The target was a lytic transglycosylase domain-containing protein from Hyphomicrobiales.

Target sequence: MIRRRQMLIAAIAASLMTPAAAIAQAPTASLNELIAKHAKANGVPESLIHRICHEESRYHPRVVGGGGAMGLMQIKYTTARGLGYRGPASGLLDPDINLTWGVRYLAGAYRMAQGNAEVARVLYGTGY

Starting nanobody, numbered sequentially along the chain: QVQLQESGGGLVQAGGSLRLSCTTSGFLSDNTLGSWFRQAPGEEREFVGAIGKRNGKTDYADSVKGRFTISRDNAKNTFYLQMNSLKTEDTAVYYCAALELFLDASGKSYWYWGQGTQVTVSS

This is the structural model for those sequences.
Amino acid sequence: MIRRRQMLIAAIAASLMTPAAAIAQAPTASLNELIAKHAKANGVPESLIHRICHEESRYHPRVVGGGGAMGLMQIKYTTARGLGYRGPASGLLDPDINLTWGVRYLAGAYRMAQGNAEVARVLYGTGY
Amino acid sequence: QVQLQESGGGLVQAGGSLRLSCTTSGFLSDNTLGSWFRQAPGEEREFVGAIGKRNGKTDYADSVKGRFTISRDNAKNTFYLQMNSLKTEDTAVYYCAALELFLDASGKSYWYWGQGTQVTVSS
């Protein structure tokens, strides 16, 4: 079993991320599966979720930002609570929980943007 | 009825600057996103940037970040697009738009559009 990425040179595409490697890396296969699941469940493009995860957290699931912004999509705890989340704020550092509420919030933005992904991204970031 | 009118379009040399204005009339709530779009001949309409009426937060398409700035003057019911470091590829008809968000249980929204103003960037 491979402990780390250094096993195979075939992971050269992953090495293109080493300028931010002390900070960021490519999304894992399991994270890609979670994103695909939530995209399908909420009727939003996978690429839009990826754009937000990259911009908000660089795909780091345990980032805590300003104003109570949490995890992959940097959803605020108060926003998740307003959508129906009842767990602790730290629960939003779990990738699946974060995507559950972050993608639901994004789906609202996507609907209000009438399917325009760039406008949805703006509404997600500015708040609505 | 809500109406939007652009002004400030014209011809400008590459590297130059231009400021567009979008004057709104009629009732728009504070839950409105003021937006700029553009369309070059034979292309689809492209998002340029937006400003929230209530919070003043702005966001931009990647192609214009660092060069374009959106601001607003609520007393004049006007928002602006300041375009700097213009390139020939910025040549387009520029449209202002307002997205009214009805934050009731329906989740409805409605777009109001201006007529467009031509911006031509010559080399």
């Amino acid at each position: 079993m491979i402990r780390r990425r250094q096993m195979l040179i075939a992971a050269i595409a992953a090495s293109l991320m080493t300028p931010a490697a002390a900070i960021a890396q490519a999304p894992t296969a399991s994270l890609n599966e979670l994103i695909a699941k939530h995209a399908k469940a909420n009727g939003v493009p996978e690429s839009l979720i990826h754009r937000i995860c990259h911009e908000e957290s660089r795909y780091h699931p345990r980032v805590v930002g300003g104003g109570g912004a949490m995890g992959l999509m940097q959803i605020k705890y108060t926003t998740a609570r307003g959508l129906g989340y009842r767990g602790p704020a730290s629960g939003l550092l779990d990738p699946d929980i974060n995507l559950t509420w972050g993608v639901r919030y994004l789906a609202g933005a996507y609907r209000m943007a009438q399917g325009n992904a760039e406008v949805a991204r703006v509404l997600y970031g500015t708040g609505y | 009825q809500v109406q939007l009118q652009e002004s400030g379009g014209g011809l400008v040399q590459a590297g130059g600057s231009l400021r567009l204005s979008c004057t709104t009339s009629g009732f728009l709530s504070d839950n409105t996103l003021g937006s700029w779009f553009r369309q070059a001949p034979g292309e689809e309409r492209e998002f340029v940037g937006a400003i929230g009426k209530r919070n003043g937060k702005t966001d931009y398409a990647d192609s214009v970040k660092g060069r374009f700035t959106i601001s607003r003057d609520n007393a004049k019911n006007t928002f602006y697009l300041q375009m700097n470091s213009l390139k020939t590829e910025d040549t387009a008809v520029y449209y202002c738009a307002a997205l009214e968000l009805f934050l009731d249980a329906s989740g409805k929204s409605y777009w109001y559009w201006g007529q467009g103003t031509q911006v031509t960037v010559s080399s």

All structures and effects on binding were computed predictions, not measurements.

The first mutant combined L103D, S109R and Y110L in the binder's CDR3 loop. Leu103 had rested against target Met112 and Tyr128, Ser109 had hydrogen-bonded to target Gln114 and the Met112 backbone, and Tyr110 had grazed that glutamine. The mutant was predicted to bind far less avidly than the running best, the starting design. It could not be placed reliably on the target, perhaps because the new charges disturbed both nonpolar packing and close hydrogen bonds.

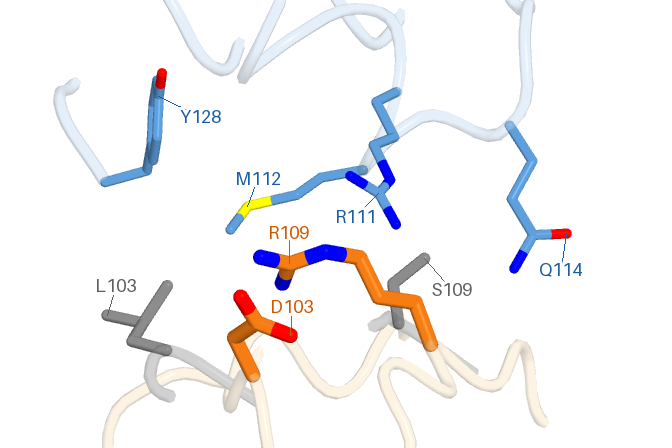
S109R and L103D, laid onto the earlier pose near target Met112, Gln114 and Tyr128, with old side chains gray, new ones orange and target residues blue. Throughout, dashed lines are the polar contacts of just the one model drawn; some don't hold up in repeat predictions, and the text doesn't count them.

The next mutant paired G52K with Y110R. Gly52, in CDR2, had made no lasting contact, and Tyr110 had only brushed target Gln114. This variant was a better predicted binder than the running best, and both mutations were carried forward. Lys52 hydrogen-bonded to the backbone of target Gly127, although binder Asn55 lost its bond to the backbone of target Thr126. Since Arg110 remained peripheral, the lysine's long reach was the likelier source of the gain.

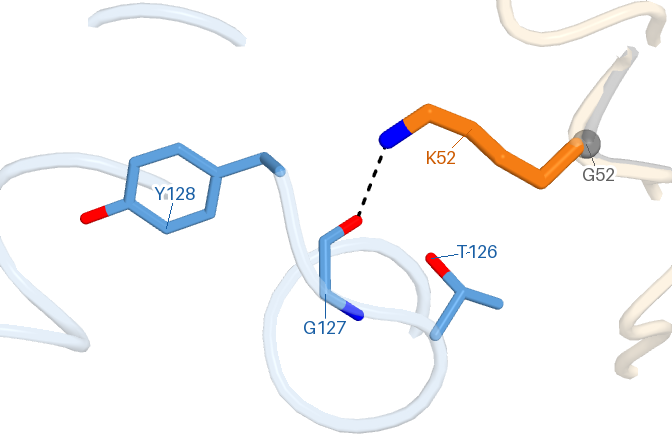
G52K beside target Thr126, Gly127 and Tyr128.

G34P and W111L replaced a CDR1 glycine with no steady contact and a CDR3 tryptophan that lay against target Val119. Predicted affinity was far lower than that of the running best. Leu111 merely skimmed target Gln114, and the binder shifted, losing polar contacts with target Arg51, Gln114 and Arg121. Leucine may have been too small to replace the indole ring, or proline may have strained the backbone.

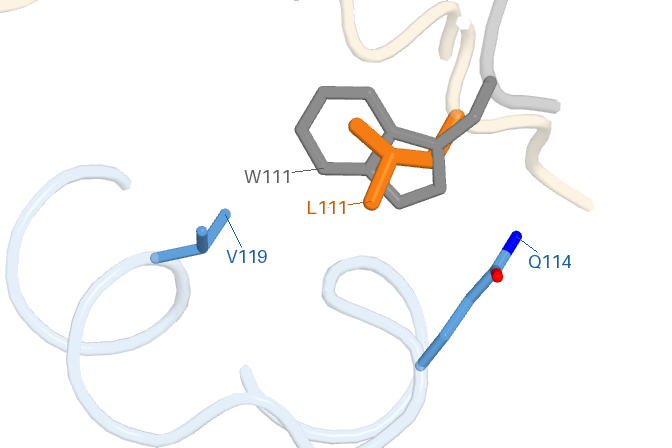
W111L with target Gln114 and Val119.

N55T in CDR2 was combined with L103F and K108T in CDR3. Asn55 had by now only grazed target Thr126, Leu103 had leaned on target Met112 and Tyr128, and Lys108 had lacked a steady partner. The binder's modelled hold on the target was stronger, and this mutant became the running best. None of the new side chains made steady contact, but binder Leu101 gained packing against target Leu123. The benefit may have come indirectly from how CDR3 settled, and no single mutation could be credited.

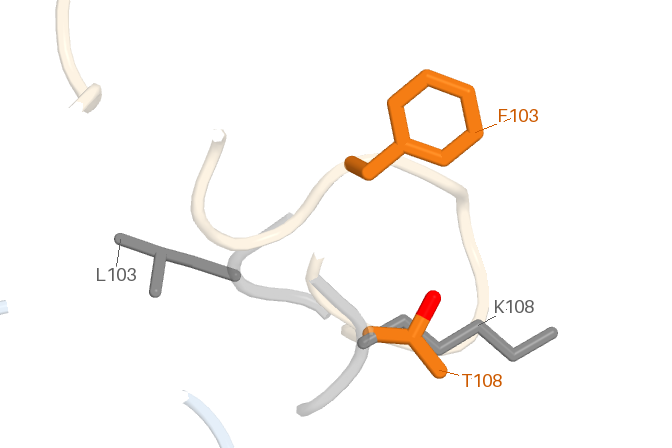
L103F and K108T, with the old binder laid onto the new pose and no target residue near enough to draw.

F102V, G107W and S109N all fell in CDR3. Phe102 had covered target Met112 and Tyr128, Gly107 had brushed the methionine, and Ser109 had bonded to its backbone and to target Gln114. Computed affinity stood far below that of the running best. Trp107 packed against target Met112, but Val102 scarcely reached it and Asn109 lost the serine's contacts. The added bulk apparently could not make up for the missing ring and hydrogen bonds.

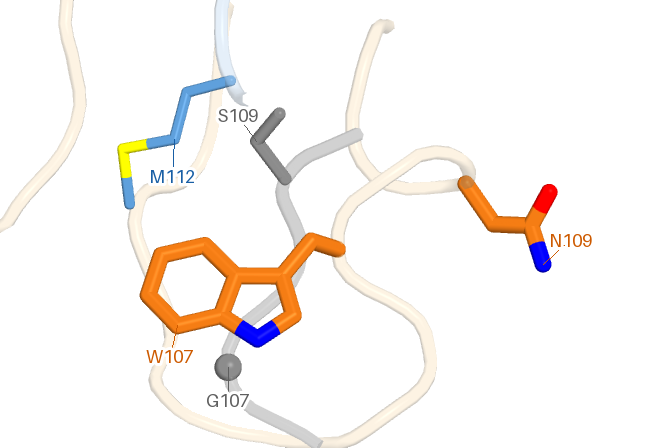
S109N and G107W near target Met112, with the old binder laid onto the new pose.

L33R, D59Y and W111I altered all three binding loops. Leu33, in CDR1, had nestled against target Val122 and Leu123, Asp59, in CDR2, had formed a salt bridge with target Arg121, and Trp111 had covered target Val119. The prediction flagged a large loss of affinity. In a different pose, Arg33 and Tyr59 hydrogen-bonded to target Thr126, while Ile111 still met target Val119. The new bonds seemed a poor exchange for the salt bridge and the original nonpolar fit.

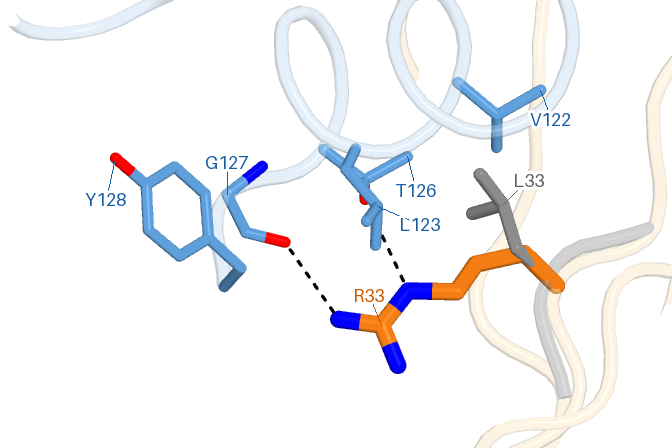
L33R near target Val122, Leu123, Thr126 and Gly127, with the old binder laid onto the new pose.

Another mutant carried K57H, L99Q and W111F. Lys57, in CDR2, had lain against target Thr126, Leu99, in CDR3, had lightly touched target Met112, Ala113, Val119 and Leu123, and Trp111 had pressed on that same valine. The mutant was expected to bind much less avidly than the running best. No dependable pose emerged, but a polar glutamine and a smaller ring plausibly matched this nonpolar patch less well.

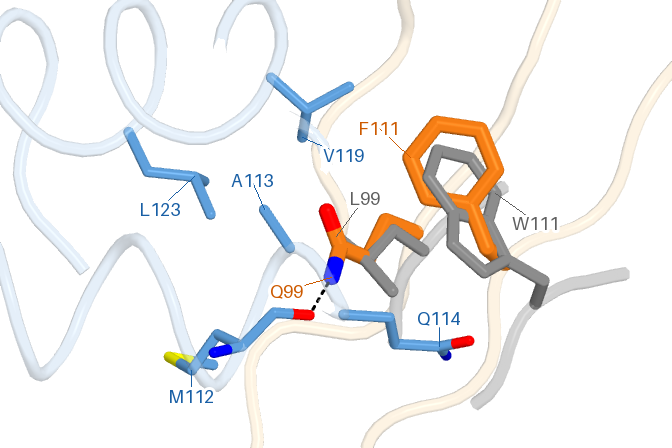
L99Q and W111F with target Met112, Ala113, Val119 and Leu123.

L33G and G107R changed the leucine adjoining target Val122 and Leu123 and the glycine bordering target Met112. This variant was a far worse predicted binder than the running best. Its position on the target was uncertain. Removing the leucine side chain probably uncovered a hydrophobic part of the target's helix, though the arginine could also have interfered.

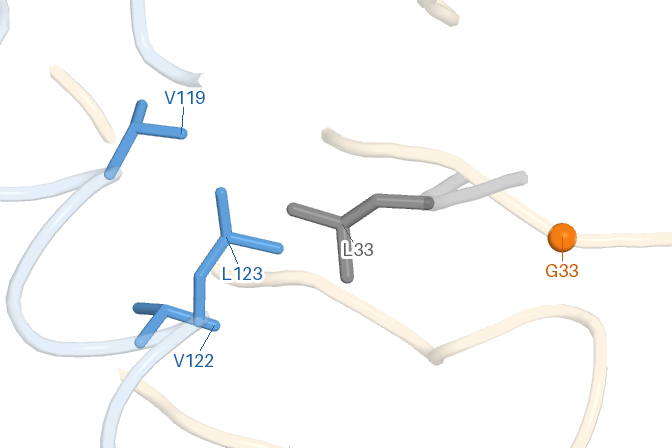
L33G, laid onto the earlier pose near target Val119, Val122 and Leu123.

L33D and K52N replaced the same leucine and the lysine bonded to the backbone of target Gly127. Against the running best, computed affinity was much lower. No reliable complex was obtained. Aspartate was presumably ill suited to the target's valine and leucine, and asparagine may have been too short to reach the backbone.

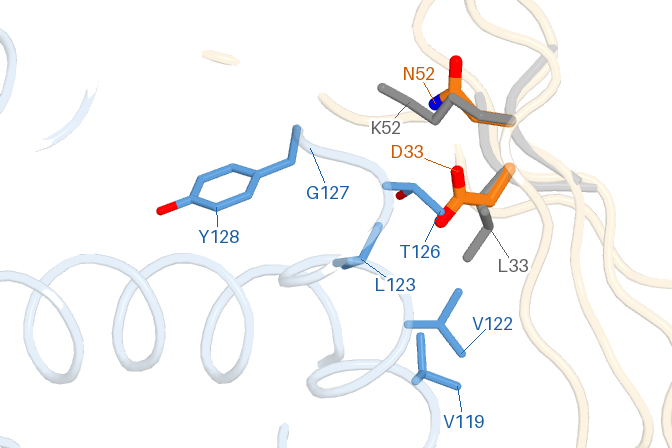
L33D and K52N, laid onto the earlier pose near target Val122, Leu123 and Gly127.

D59T, G107D and S109G were tried together. Asp59 had paired with target Arg121, Gly107 had skimmed target Met112, and Ser109 had bonded to target Met112 and Gln114. The binder's predicted hold was far weaker. Thr59 kept contact with target Val122 but could form no salt bridge, while Asp107 and Gly109 made only glancing contacts. Losing polar anchors in both CDR2 and CDR3 was the likely cause.

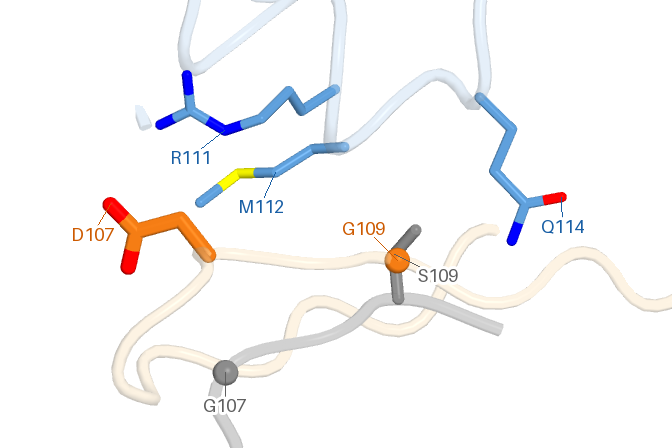
S109G and G107D with target Arg111, Met112 and Gln114.

N31I and W111S altered a CDR1 asparagine at the fringe of target Tyr128 and the tryptophan over target Val119. Expected affinity stood far beneath that of the running best. The binding arrangement was unresolved. Every mutant lacking Trp111 had fared badly, suggesting that its broad ring mattered, although it was never changed alone.

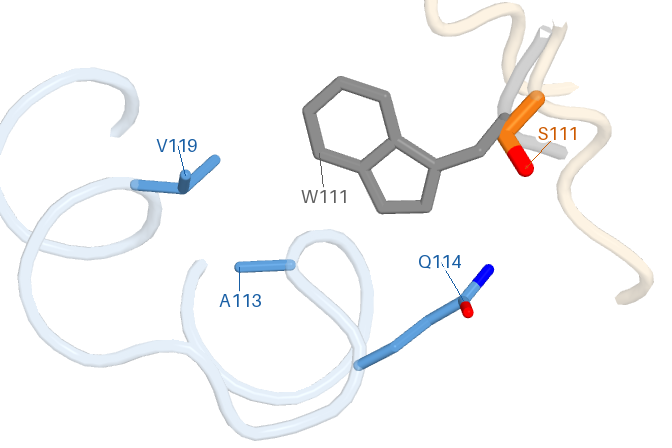
W111S, laid onto the earlier pose near target Ala113, Gln114 and Val119.

L99F, F102Y and G107I each enlarged a CDR3 residue. Leu99 had grazed the patch around target Val119, Phe102 had rested on target Met112 and Tyr128, and Gly107 had just reached the methionine. The calculation signalled a steep loss of affinity. Without a trustworthy pose the cause remained open, though crowding of the loop was one possibility.

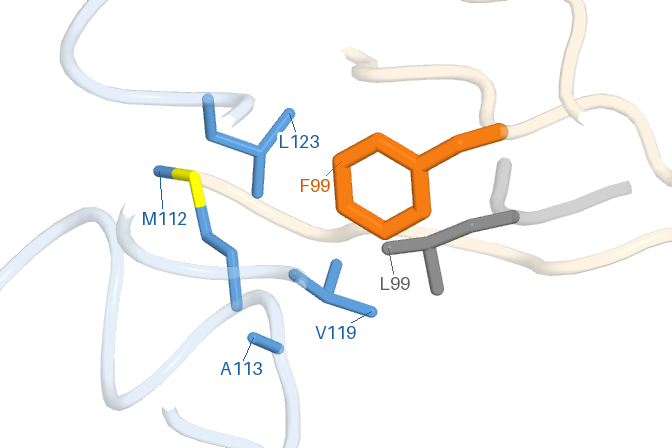
L99F with target Met112, Ala113, Val119 and Leu123.

K57S and L101D replaced the lysine alongside target Thr126 and a CDR3 leucine seated among target Met112, Leu123 and Tyr128. The mutant was predicted to bind far less avidly than the running best. It found no convincing placement. Burying a carboxylate among those side chains would probably be costly, and shortening residue 57 may have added to the loss.

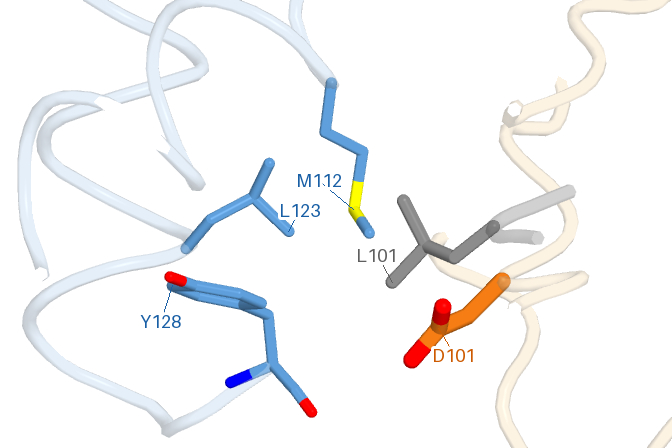
L101D with target Met112, Leu123 and Tyr128.

D59T was next paired with L99P. Asp59 had supplied the salt bridge to target Arg121, and Leu99 had bordered target Val119 and its neighbours. The variant was modelled as a much worse binder than the running best. Its contacts could not be assigned, but threonine lacked the charge for the bridge, and proline may have distorted CDR3.

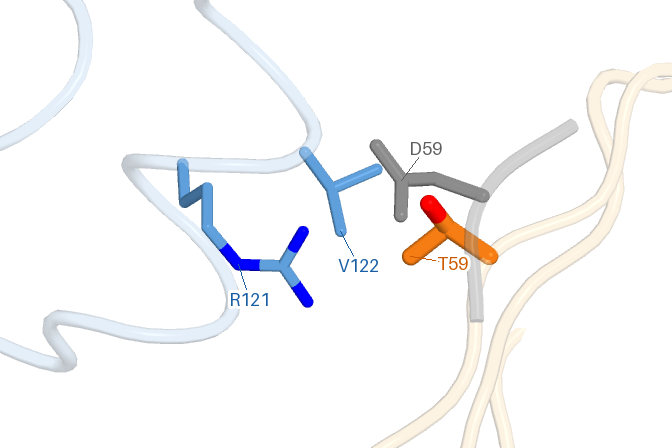
D59T with target Arg121 and Val122.

K52H and D59E changed the CDR2 partners of the target's Gly127 backbone and Arg121. Predicted affinity was far lower than the running best's. Glu59 preserved the salt bridge and extended to target Gly125 and Thr126, whereas His52 made no hydrogen bond. Histidine probably lacked the lysine's reach, although the longer acid might also have fitted less well.

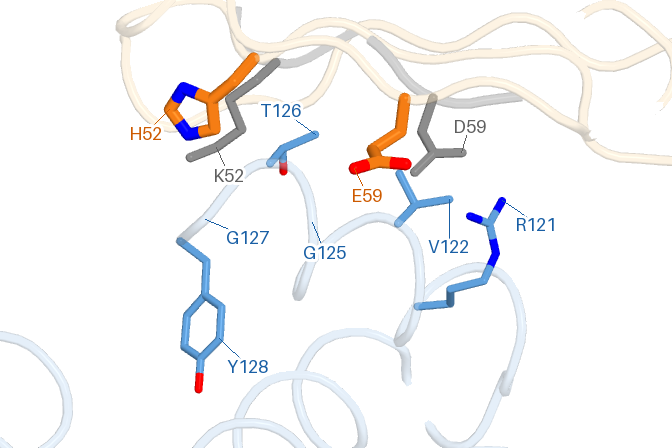
D59E and K52H with target Arg121, Val122, Thr126 and Gly127.

L33E, G107M and S109W followed. Leu33 had contacted target Val122 and Leu123, Gly107 had brushed target Met112, and Ser109 had bonded to target Met112 and Gln114. The binder's computed hold was weaker. It moved to another surface, where Glu33 formed salt bridges with target Arg81 and Arg86, Trp109 lay against target Thr79, Gly82, Leu83 and Tyr105, and Met107 had no steady partner. The original site presumably accommodated the new charge and bulk poorly.

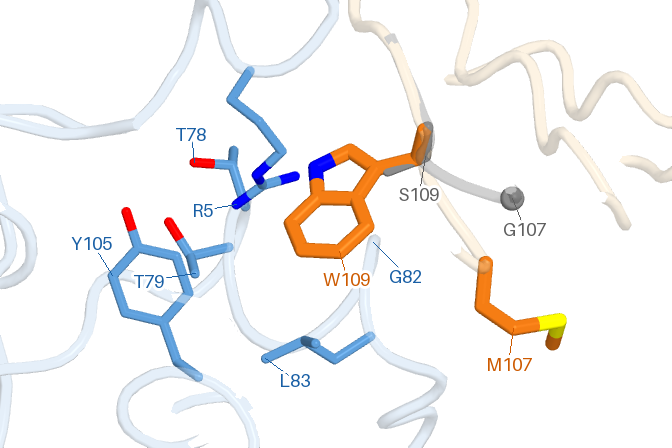
S109W and G107M near target Thr79, Gly82, Leu83 and Tyr105, with the old binder laid onto the new pose.

K52Q and D59E again replaced the lysine bonded to target Gly127 and the aspartate paired with target Arg121. Predicted affinity stood below that of the running best. Glu59 kept the bridge, and Gln52 rested against target Thr126 without the lysine's hydrogen bond. With Glu59 common to both mutants, glutamine appeared better tolerated than histidine at position 52, perhaps because of that packing.

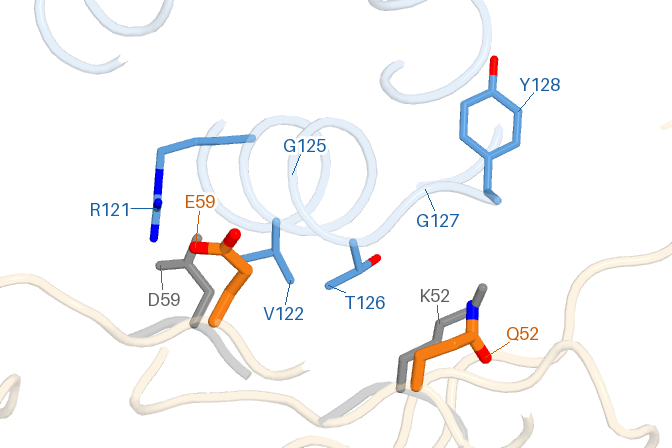
D59E and K52Q with target Arg121, Val122, Thr126 and Gly127.

G34L in CDR1 and A105S in CDR3 changed residues that had made no steady contact with the target. The prediction indicated essentially no change in affinity, and the running best was retained. Neither new side chain engaged the target. Binder Phe47 lost packing against target Val119, as did binder Leu101 against target Leu123 and Tyr128, suggesting that these particular contacts could loosen at little cost.

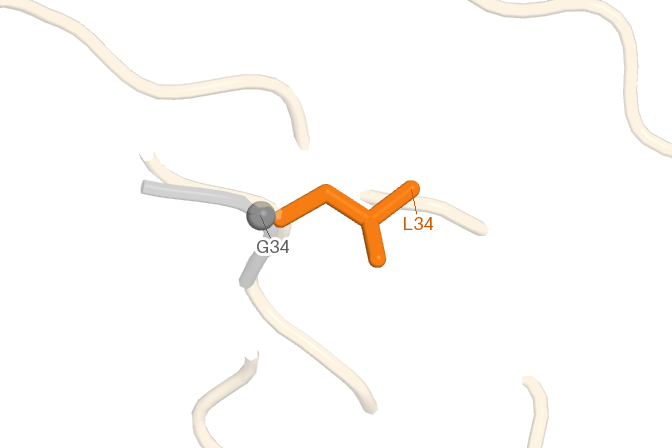
G34L, with no target residue near enough to draw.

The best design overall thus carried G52K, N55T, L103F, K108T and Y110R. It had a confidently modelled interface and was predicted to bind far better than the starting nanobody.

Final sequence: QVQLQESGGGLVQAGGSLRLSCTTSGFLSDNTLGSWFRQAPGEEREFVGAIKKRTGKTDYADSVKGRFTISRDNAKNTFYLQMNSLKTEDTAVYYCAALELFFDASGTSRWYWGQGTQVTVSS

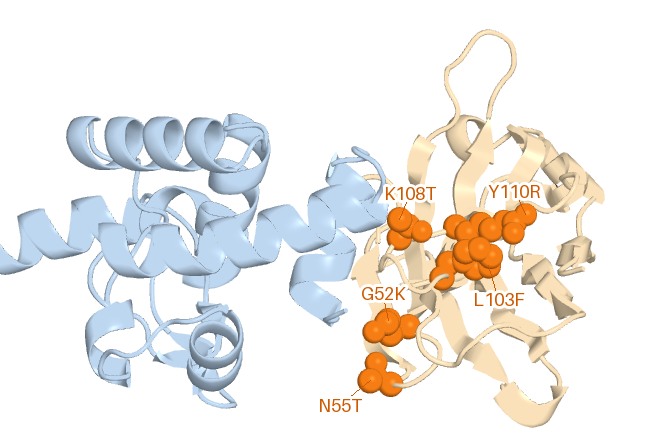
The whole final complex, with the target pale blue, the binder pale orange and the side chains that differ from the start as orange spheres.

For this target, the predictions favored a hydrophobic centre bordered by well-placed polar groups. At the centre, binder Leu33 covered target Val122 and Leu123, binder Trp111 covered target Val119, and binder Leu101 and Phe102 met target Met112 and Tyr128. Around it, the preferred binder residues were a long lysine at 52 for the target's Gly127 backbone, an aspartate at 59 for target Arg121, and a small, hydrogen-bonding serine at 109 for target Met112 and Gln114. The binder's framework also took part, though it was never varied: Phe47 lay on target Glu118, Val119 and Val122, the Tyr60 backbone bonded to target Arg121, and Asp62 paired with target Arg51.

The predictions disfavored mutants that put charge at binder positions 33 or 101, shrank Leu33 or Trp111, or replaced Lys52, Asp59 or Ser109, even conservatively. Those altering binder Lys57, Leu99, Phe102 or Gly107 also fared poorly. Because mutations always came in groups, these preferences were inferences, firmest where several different replacements pointed the same way.